The starting design is an 80-residue helical minibinder directed at an EthD domain-containing protein from Eurotiales.

Target sequence: MTERVLRLTVYHCFNPNKPEAEVHEFVTNDHAVKAAKIHQKHGLLGYTLYFAPQSAQKVLSDWKKVGGRNWELDTYDACVEFYFKDFAVMGAIAQDPDFHKLQEAEVPYLDASRPPRAHLGWVQGYIHDGQIINVDGNKSVFPSFTELSHIVFPGVSEGK

Starting binder: SSSSFLFYYYSFFYIFLNIFIAASKDDEMVELYKSIQEKFKSLVSSGKLKEAKKLKEATYKVVFSSPPKDRKKLLRELLR

The two are predicted to dock like this:
């Protein structure tokens, strides 16, 4: 329950020469299905895709203007979220030849001129399916920032 | 094409190497990872995509599957 779950988040822009619906169709009905099976094989805890359609961004932009908000609006079209306890899981996925093929197949659907953005951190969930979780009385169950921020990376020297 | 070049530049491989560079306290390991990134970028920009893929796969094997004591030697071999 207090065991730390990490998330790698990678943000992408869609190929501007393809309709959003075409990219979404490819992702939904081809890429994500194949990817989920590969990720399950390697023990990934969660695999989700977040889509930010232009129509929703227009509404958010209008809301910002009407409310006089000082928000900076993100321009990425989607992000993928990988949930895991140990970064070695991501290493196993990265070394799978089927995952490499899947990455090659997505190239025509992405805007190669825009660099993807990546964030790595841990997650702290407090509501799931309408129910409060990870709270004991009036206190969060998560440990300190210091404890949570100790992340072990396979490519970094372990004690050397 | 520019789209193929930029995709390989921003692949998981490049993201992982950036994470390792940022997290490493070993200056020689940092320089080795940066050199792998430059070689990968050069291979992709030159259209040598099979060689770029082989470099990626070999680097992953060193990082994720080889004993830590052998990493520097094995990474140096990839750069020759």
């Amino acid at each position: 329950m207090t065991e730390r779950v990490l998330r790698l988040t990678v943000y992408h822009c869609f190929n501007p020469n393809k309709p959003e619906a075409e990219v979404h169709e490819f992702v939904t009905n081809d890429h994500a299905v194949k990817a989920a099976k590969i990720h399950q094989k390697h023990g990934l805890l969660g695999y989700t895709l977040y889509f930010a359609p232009q129509s929703a961004q227009k509404v958010l932009s209008d809301w910002k203007k009407v409310g006089g908000r000082n928000w900076e609006l993100d321009t990425y079209d989607a992000c993928v979220e990988f949930y895991f306890k140990d970064f070695a899981v991501m290493g196993a996925i990265a070394q799978d030849p089927d995952f490499h093929k899947l990455q090659e197949a997505e190239v025509p659907y992405l805007d190669a001129s825009r660099p993807p953005r990546a964030h790595l951190g841990w997650v702290q969930g407090y509501i799931h399916d309408g129910q409060i979780i990870n709270v004991d009385g009036n206190k969060s169950v998560f440990p300190s920032f210091t404890e949570l921020s100790h992340i072990v990376f396979p490519g970094v020297s372990e004690g050397k | 094409s520019s789209s193929s070049f930029l995709f390989y530049y921003y692949s998981f491989f490049y993201i992982f190497l950036n994470i390792f560079i940022a997290a490493s306290k070993d200056d020689e390991m940092v320089e080795l990872y940066k050199s792998i990134q430059e070689k990968f970028k050069s291979l992709v920009s030159s259209g040598k995509l099979k060689e770029a893929k082989k470099l990626k796969e070999a680097t992953y094997k060193v990082v994720f599957s080889s004993p830590p004591k052998d990493r520097k030697k094995l990474l140096r071999e990839l750069l020759r």

The binder's first helix lays a row of hydrophobic side chains, including F12, I15, F16, I19 and F20, against the target's strands and helices. Its third helix rests near target A94, Q95 and H100, and its fourth reaches the target loop around P154 and G155. Every structure here is modelled, and every gain, loss or lack of change is a computed estimate, not a measurement.

Each candidate adds mutations to the working design, the best so far, and is compared with it. Mutated positions always belong to the binder.

## Candidate 1: positions 8 and 12

Y8→Q/F12→M alters two aromatics in the first helix. Y8 only grazes target E104, while F12 sits against target F82, M90 and F99.

Predicted binding is essentially unchanged, so the starting design stays. Q8 finds no lasting partner, and M12 keeps only target F99. A flexible hydrophobic side chain appears to be an adequate substitute for the ring here.

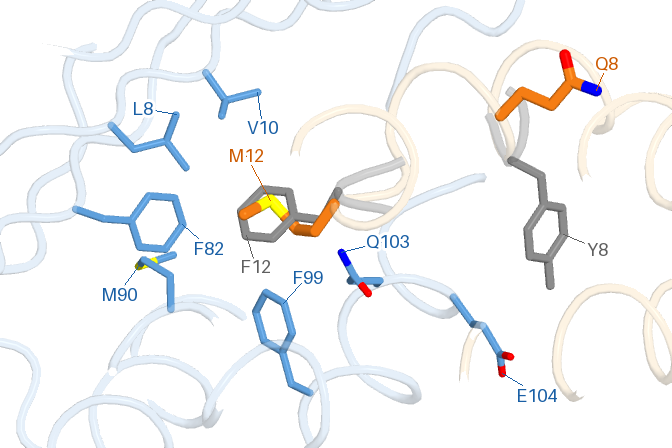
F12→M and Y8→Q near target F82, M90, F99 and E104, with old side chains gray, new ones orange and target residues blue. Each close-up shows one of several predicted models, with close polar atoms joined by dashes; a bond that most other predictions lack is treated as absent in the text.

## Candidate 2: positions 8 and 20

Y8→K/F20→Q revisits the lightly engaged Y8 and replaces F20, which lies against target F87, F153 and G155.

The pair is predicted to weaken binding severely, and the model cannot place the binder reliably. Putting a polar amide between the target's aromatic rings is a plausible cause, though the new lysine may contribute.

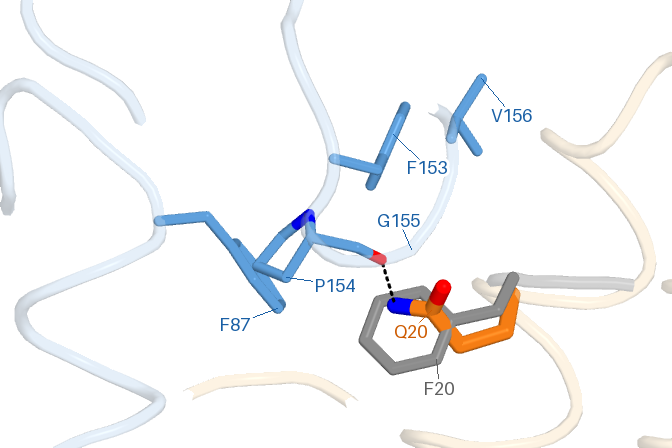
F20→Q beside target F87, F153 and G155.

## Candidate 3: positions 12 and 64

F12→L/F64→L exchanges two rings for leucines. F12 occupies the patch formed by target F82, M90 and F99, and F64, in the third helix, covers target G91, Q95 and P154.

A large impairment of binding is predicted, with no dependable bound structure. Since methionine was tolerated at 12, a ring is not essential there. Leucine's branched shape may fit poorly, or the loss at 64 may dominate.

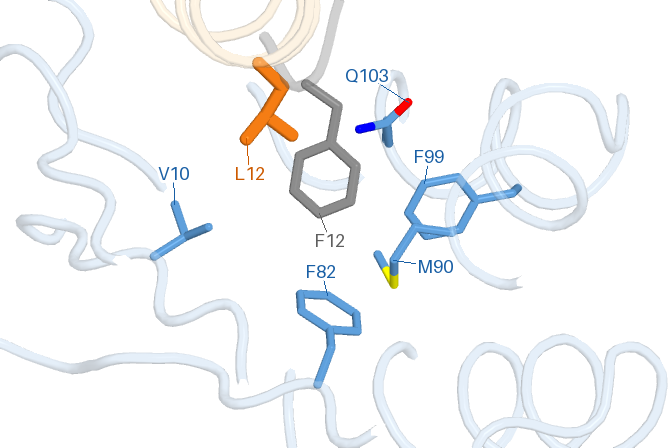
F12→L, overlaid on the earlier pose, near target F82, M90 and F99.

## Candidate 4: positions 60 and 63

Y60→L/V63→M changes the third helix, where Y60 meets target A94 and Q95 and V63 meets target P154 and G155.

These mutations have no appreciable predicted effect on binding and are not kept. L60 retains both partners, suggesting that hydrophobic bulk suffices there. M63 only brushes the loop, and binder Y33 loses its hydrogen bond to the backbone of target G155 without evident cost.

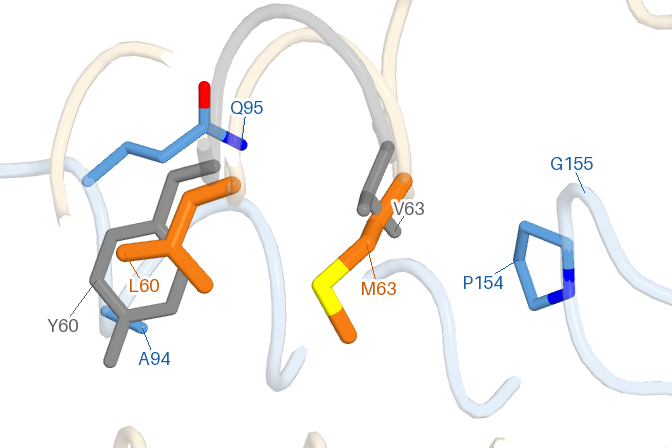
Y60→L and V63→M beside target A94, Q95, P154 and G155.

## Candidate 5: positions 9 and 68

Y9→L/P68→E affects the first and fourth helices. Neither original residue has a persistent contact with the target.

Together they are predicted to strengthen binding, and both enter the working design. L9 settles against target Q103, E104 and V107, while E68 hydrogen-bonds to target S157. Binder Y8 also engages, hydrogen-bonding to target H12 and touching L110. Leucine may fit against the target helix better than tyrosine, and glutamate offers an acceptor that proline's side chain lacks, so either could account for the gain.

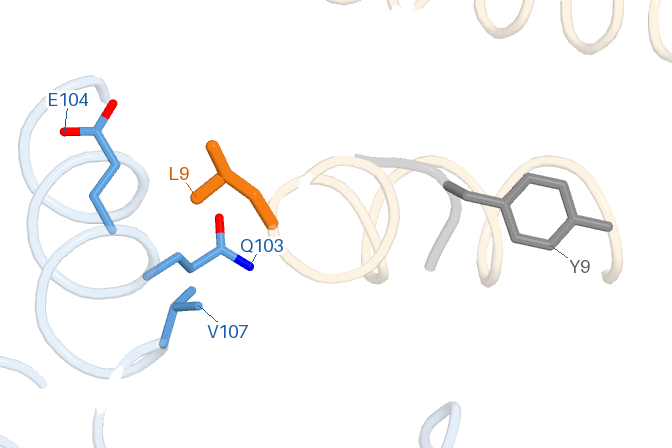
Y9→L beside target Q103, E104 and V107, with the old binder overlaid on the new pose.

## Candidate 6: positions 9 and 12

L9→F/F12→W enlarges two side chains. L9 rests on target Q103, E104 and V107, and F12 now reaches target V10 as well as F82, M90 and F99.

This candidate is predicted to weaken binding. F9 holds no contact, and W12 keeps its partners except V10. Phenylalanine disengages at 9 just as the original tyrosine did, which suggests that the site suits an aliphatic side chain, although tryptophan may share the blame.

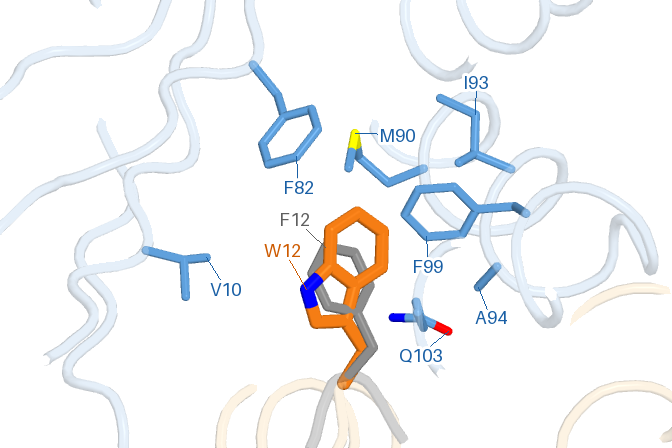
F12→W among target V10, F82, M90 and F99.

## Candidate 7: positions 15 and 68

I15→F/E68→L replaces an isoleucine lying on target A118 and the glutamate bonded to target S157.

Binding is predicted to weaken sharply, and the pose becomes uncertain. A ring may be too large for the space over the target's strands, and leucine cannot supply the side-chain hydrogen bond. The two effects cannot be separated.

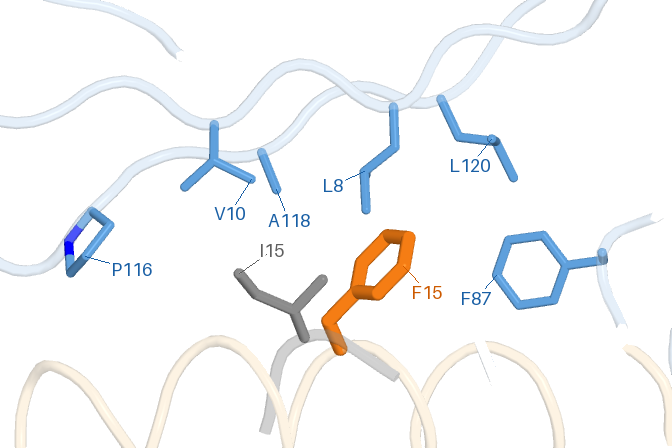
I15→F near target V10, A118 and L120.

## Candidate 8: positions 56 and 71

K56→R/R71→K swaps two basic residues. K56 hydrogen-bonds to target H100, and R71 to the backbone of target P154.

Predicted binding holds level, and the working design stays as it is. Both bonds survive, presumably because either long side chain can deliver a donor. Elsewhere, binder K53 gains a salt bridge to target E104, while E68 loses its bond to target S157.

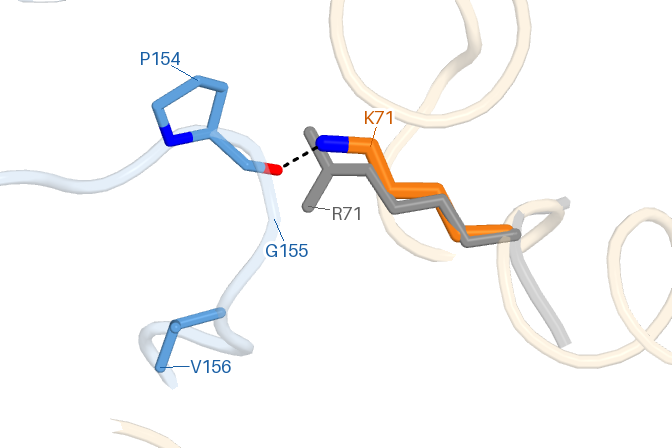
R71→K beside target P154, G155 and V156.

## Candidate 9: positions 15 and 23

I15→R/A23→M lengthens two residues of the first helix. I15 contacts target A118, and A23 sits against target F153 and V156.

The combination is predicted to impair binding greatly, leaving no trustworthy pose. Arginine would bring a charge into a nonpolar site, and methionine needs much more room than alanine. Both replacements tried at 15 are larger than isoleucine, so crowding could be a shared problem.

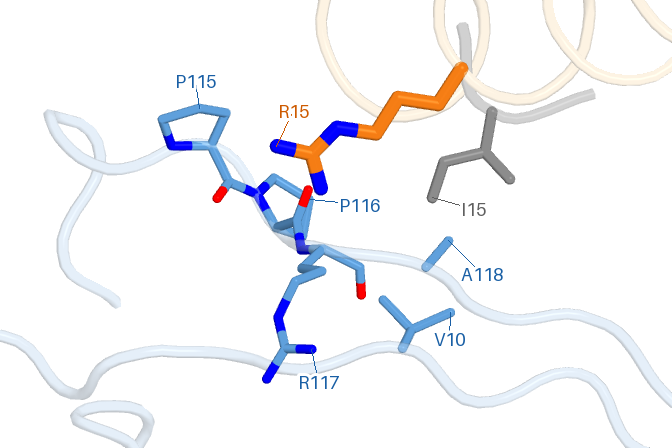
I15→R, overlaid on the earlier pose, near target V10, P116 and A118.

## Candidate 10: positions 56 and 64

K56→V/F64→L replaces the lysine bonded to target H100 and the ring that now spans target F87, G91, Q95 and P154.

The model predicts weaker binding and gives no clear placement. Valine has no side-chain donor, and leucine probably covers less of the surface around target G91. F64→L has now appeared in two unfavorable pairs, which casts suspicion on it without isolating it.

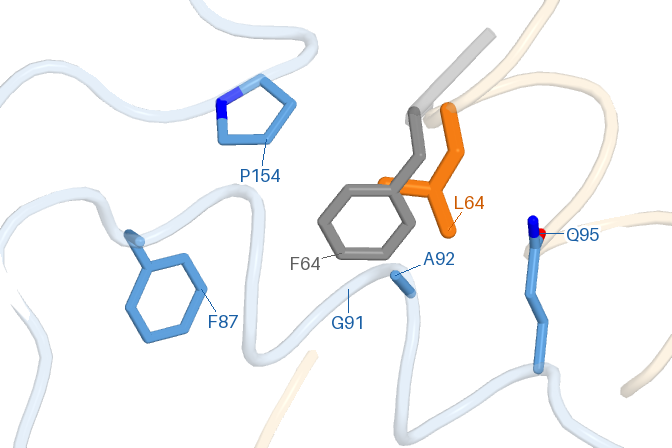
F64→L near target F87, G91, Q95 and P154.

## Candidate 11: positions 5 and 12

F5→E/F12→Y makes the first helix more polar. F5 touches target V107, and F12 lies among target V10, F82, M90 and F99.

This pair is predicted to improve binding substantially and is carried forward. E5 keeps target V107 and adds A112, while Y12 trades target M90 for Q103. Tyrosine preserves the ring, and its hydroxyl may suit the pocket's polar edge, though no new hydrogen bond appears. Glutamate may suit a partly exposed spot near the helix start. These modest contact changes do not fully explain the gain.

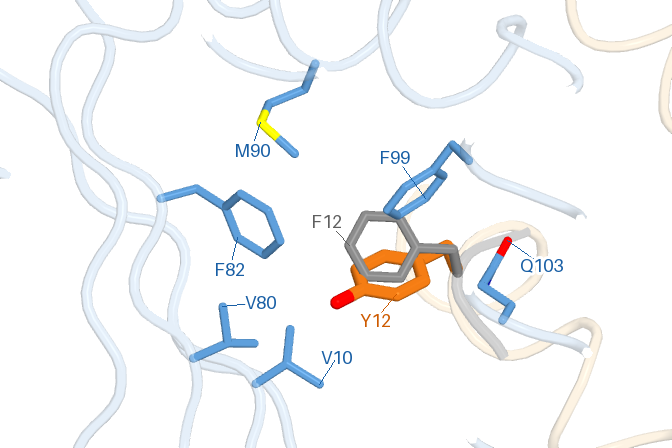
F12→Y among target V10, F82, F99 and Q103.

## Candidate 12: positions 3 and 65

S3→I/S65→N replaces two serines. S3 makes no regular contact, and S65 just reaches target Q95.

Binding is predicted to strengthen, so both mutations join the working design. N65 forms a hydrogen bond with target Q95, probably helped by its longer reach. I3 remains off the interface, making asparagine the more visible explanation, though an indirect effect of isoleucine is possible.

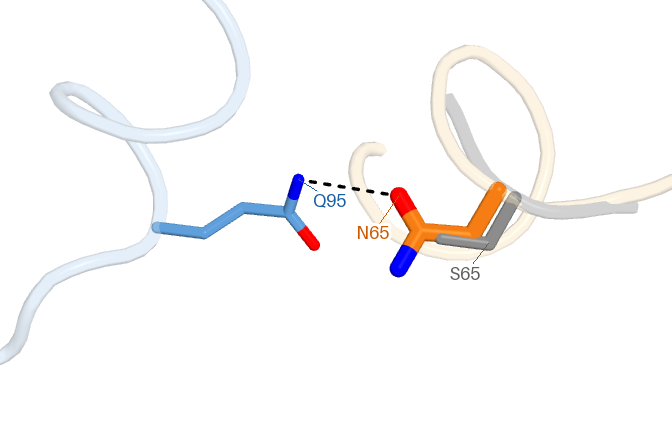
S65→N beside target Q95.

## Candidate 13: positions 8 and 24

Y8→D/S24→D introduces two acids. By now Y8 hydrogen-bonds to target H12 and nestles among target L110, A112, P115 and P116. S24, in a loop, skims target V156.

The result is a strong predicted weakening of binding. D8 leaves its site and only grazes target Q103, while D24 gains hydrogen bonds to target S157. A short, charged side chain probably cannot fill the largely nonpolar hollow, and the new bonds at the periphery do not seem to compensate.

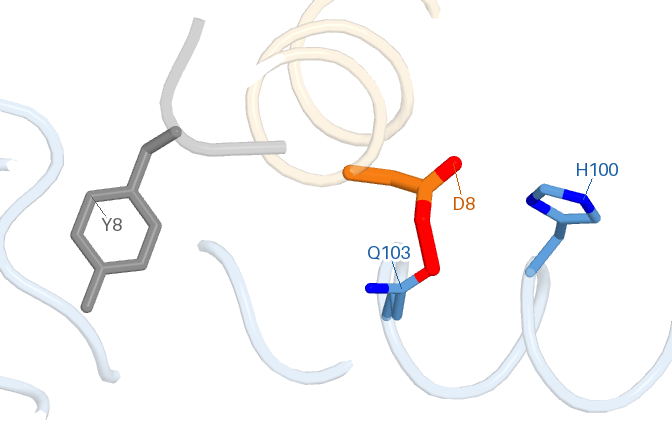
Y8→D near target H100 and Q103, with the old binder overlaid on the new pose.

## Candidate 14: positions 8 and 9

Y8→F/L9→Y removes the hydroxyl bonded to target H12 and restores the original tyrosine at 9. L9 currently lies along target H100, Q103, E104 and V107, with a backbone hydrogen bond to Q103.

These mutations are predicted to impair binding markedly. F8 loses its hold on the target, and Y9 merely brushes target E104. The missing hydroxyl may matter, but Y8 was also disengaged in the starting design, so a ring at 9 may keep its neighbor from seating.

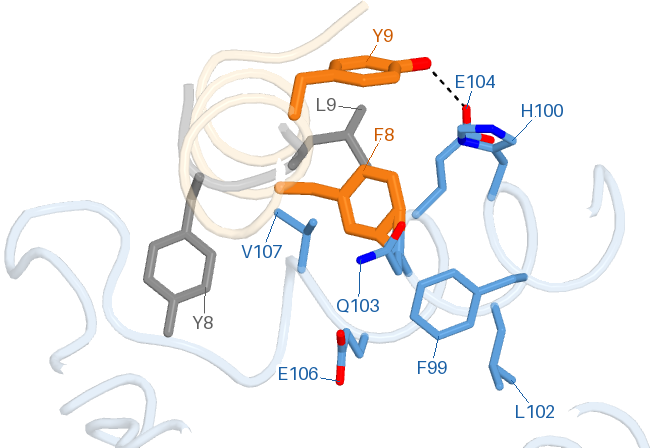
Y8→F and L9→Y near target H100, Q103, E104 and V107.

## Candidate 15: positions 8 and 68

Y8→L/E68→H replaces the residues that hydrogen-bond to target H12 and S157, respectively.

Little changes in predicted binding, and neither mutation is retained. L8 still fits against target L110, A112 and P116, while H68 makes only glancing contacts around target S157. Neither hydrogen bond therefore seems indispensable. Filling the hollow at 8 probably matters more, which points toward Y9 as the problem in the previous candidate.

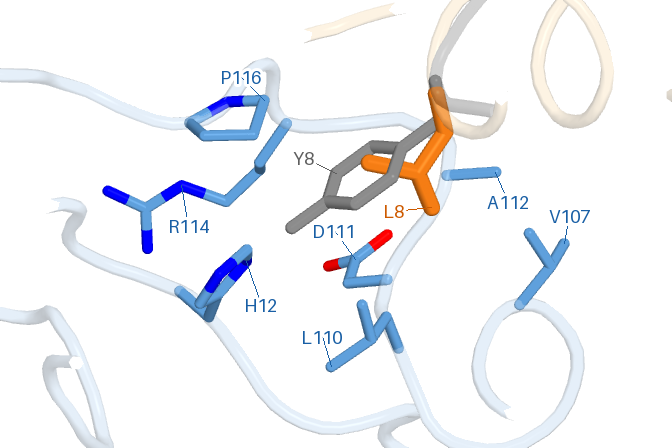
Y8→L among target H12, L110, A112 and P116.

## Candidate 16: positions 23 and 65

A23→M/N65→Y enlarges the alanine against target F153 and the asparagine bonded to target Q95.

Predicted binding is much weaker. M23 touches target F153 and V156, but binder F20 loses both, Y65 scarcely meets target Q95, and binder K56 releases target H100. Methionine may displace the target loop from F20. It featured in an earlier large loss too, although never alone.

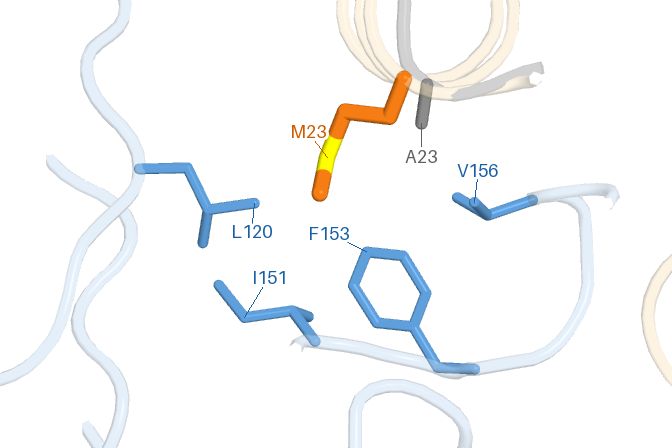
A23→M near target L120, F153 and V156.

## Candidate 17: positions 16 and 61

F16→L/K61→M changes a ring seated on target F87, M90 and A94 and a lysine in faint contact with target Q95.

The pair is predicted to impair binding. L16 retains only target F87, while M61 stays as marginal as the lysine. The likelier cause is that leucine cannot span the surface covered by phenylalanine.

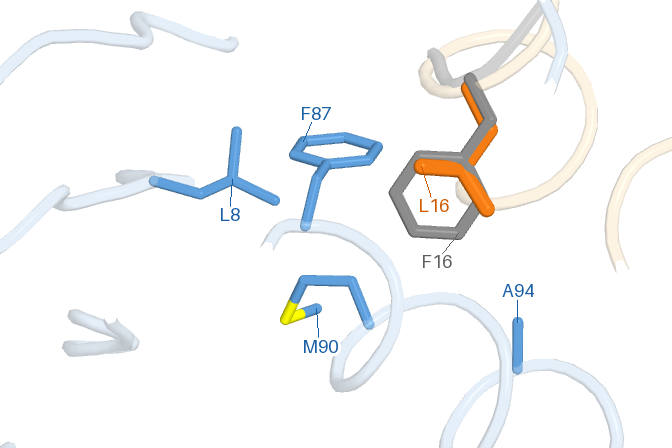
F16→L near target L8, F87, M90 and A94.

## Candidate 18: positions 57 and 63

E57→F/V63→M acts on the third helix. E57 has no consistent partner, and V63 now lightly touches target P154 and G155.

This candidate is predicted to improve binding and becomes the working design. F57 lies against target Q95 and H100, whose amide and ring offer flat surfaces, while M63 barely reaches target P154. V63→M previously appeared in a neutral pair, so the added ring is the more probable contributor.

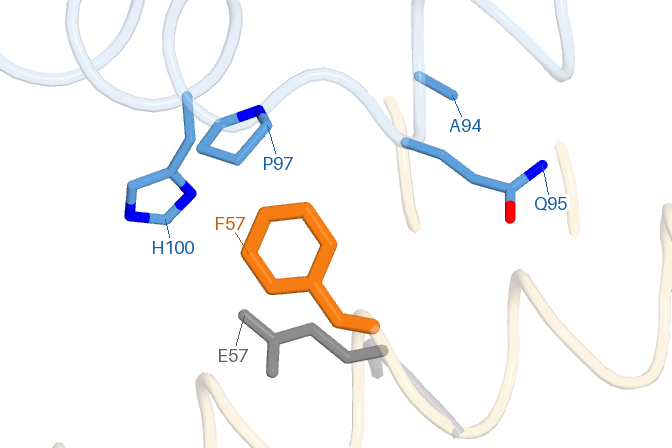
E57→F beside target A94, Q95, P97 and H100.

## What the predictions favor

The best design overall is candidate 18, which carries S3→I/F5→E/Y9→L/F12→Y/E57→F/V63→M/S65→N/P68→E. It has a confidently modelled interface and is predicted to bind far more strongly than the starting design.

Final binder: SSISELFYLYSYFYIFLNIFIAASKDDEMVELYKSIQEKFKSLVSSGKLKEAKKLKFATYKVMFNSPEKDRKKLLRELLR

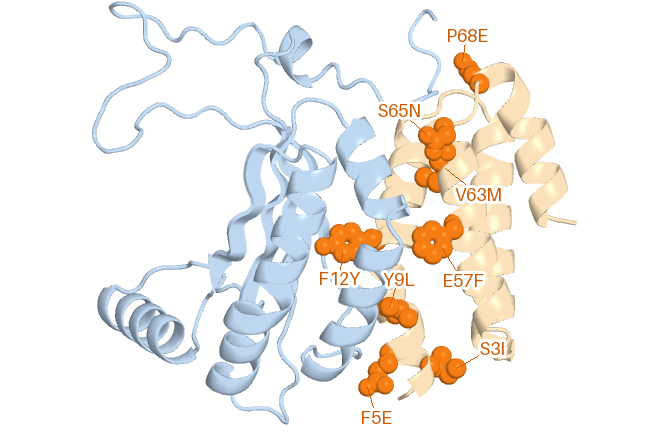
The final complex, with the target pale blue, the binder pale orange and side chains that differ from the start shown as orange spheres.

The predictions favor a closely fitted hydrophobic face on the binder's first helix. That means tyrosine or leucine at 8 by target L110 and P116, leucine at 9 along target Q103 and E104, and tyrosine at 12 by target F82 and F99. Isoleucine at 15 and 19 covers the target's strands, phenylalanine at 16 and 20 meets target F87, and a small residue at 23 leaves room for target F153.

On the third helix, they favor rings at 57 and 64, hydrophobic bulk at 60, a long basic residue at 56 for target H100 and asparagine at 65 for target Q95. The edges accept polar residues, including glutamate at 5 and 68 and either arginine or lysine at 71.

Because the mutations came in pairs, the cautions are inferences. The predictions argue against rings at 9, extra bulk at 15 or 23, leucine at 16 or 64, and charged or strongly polar residues in the nonpolar sites at 8, 15 and 20.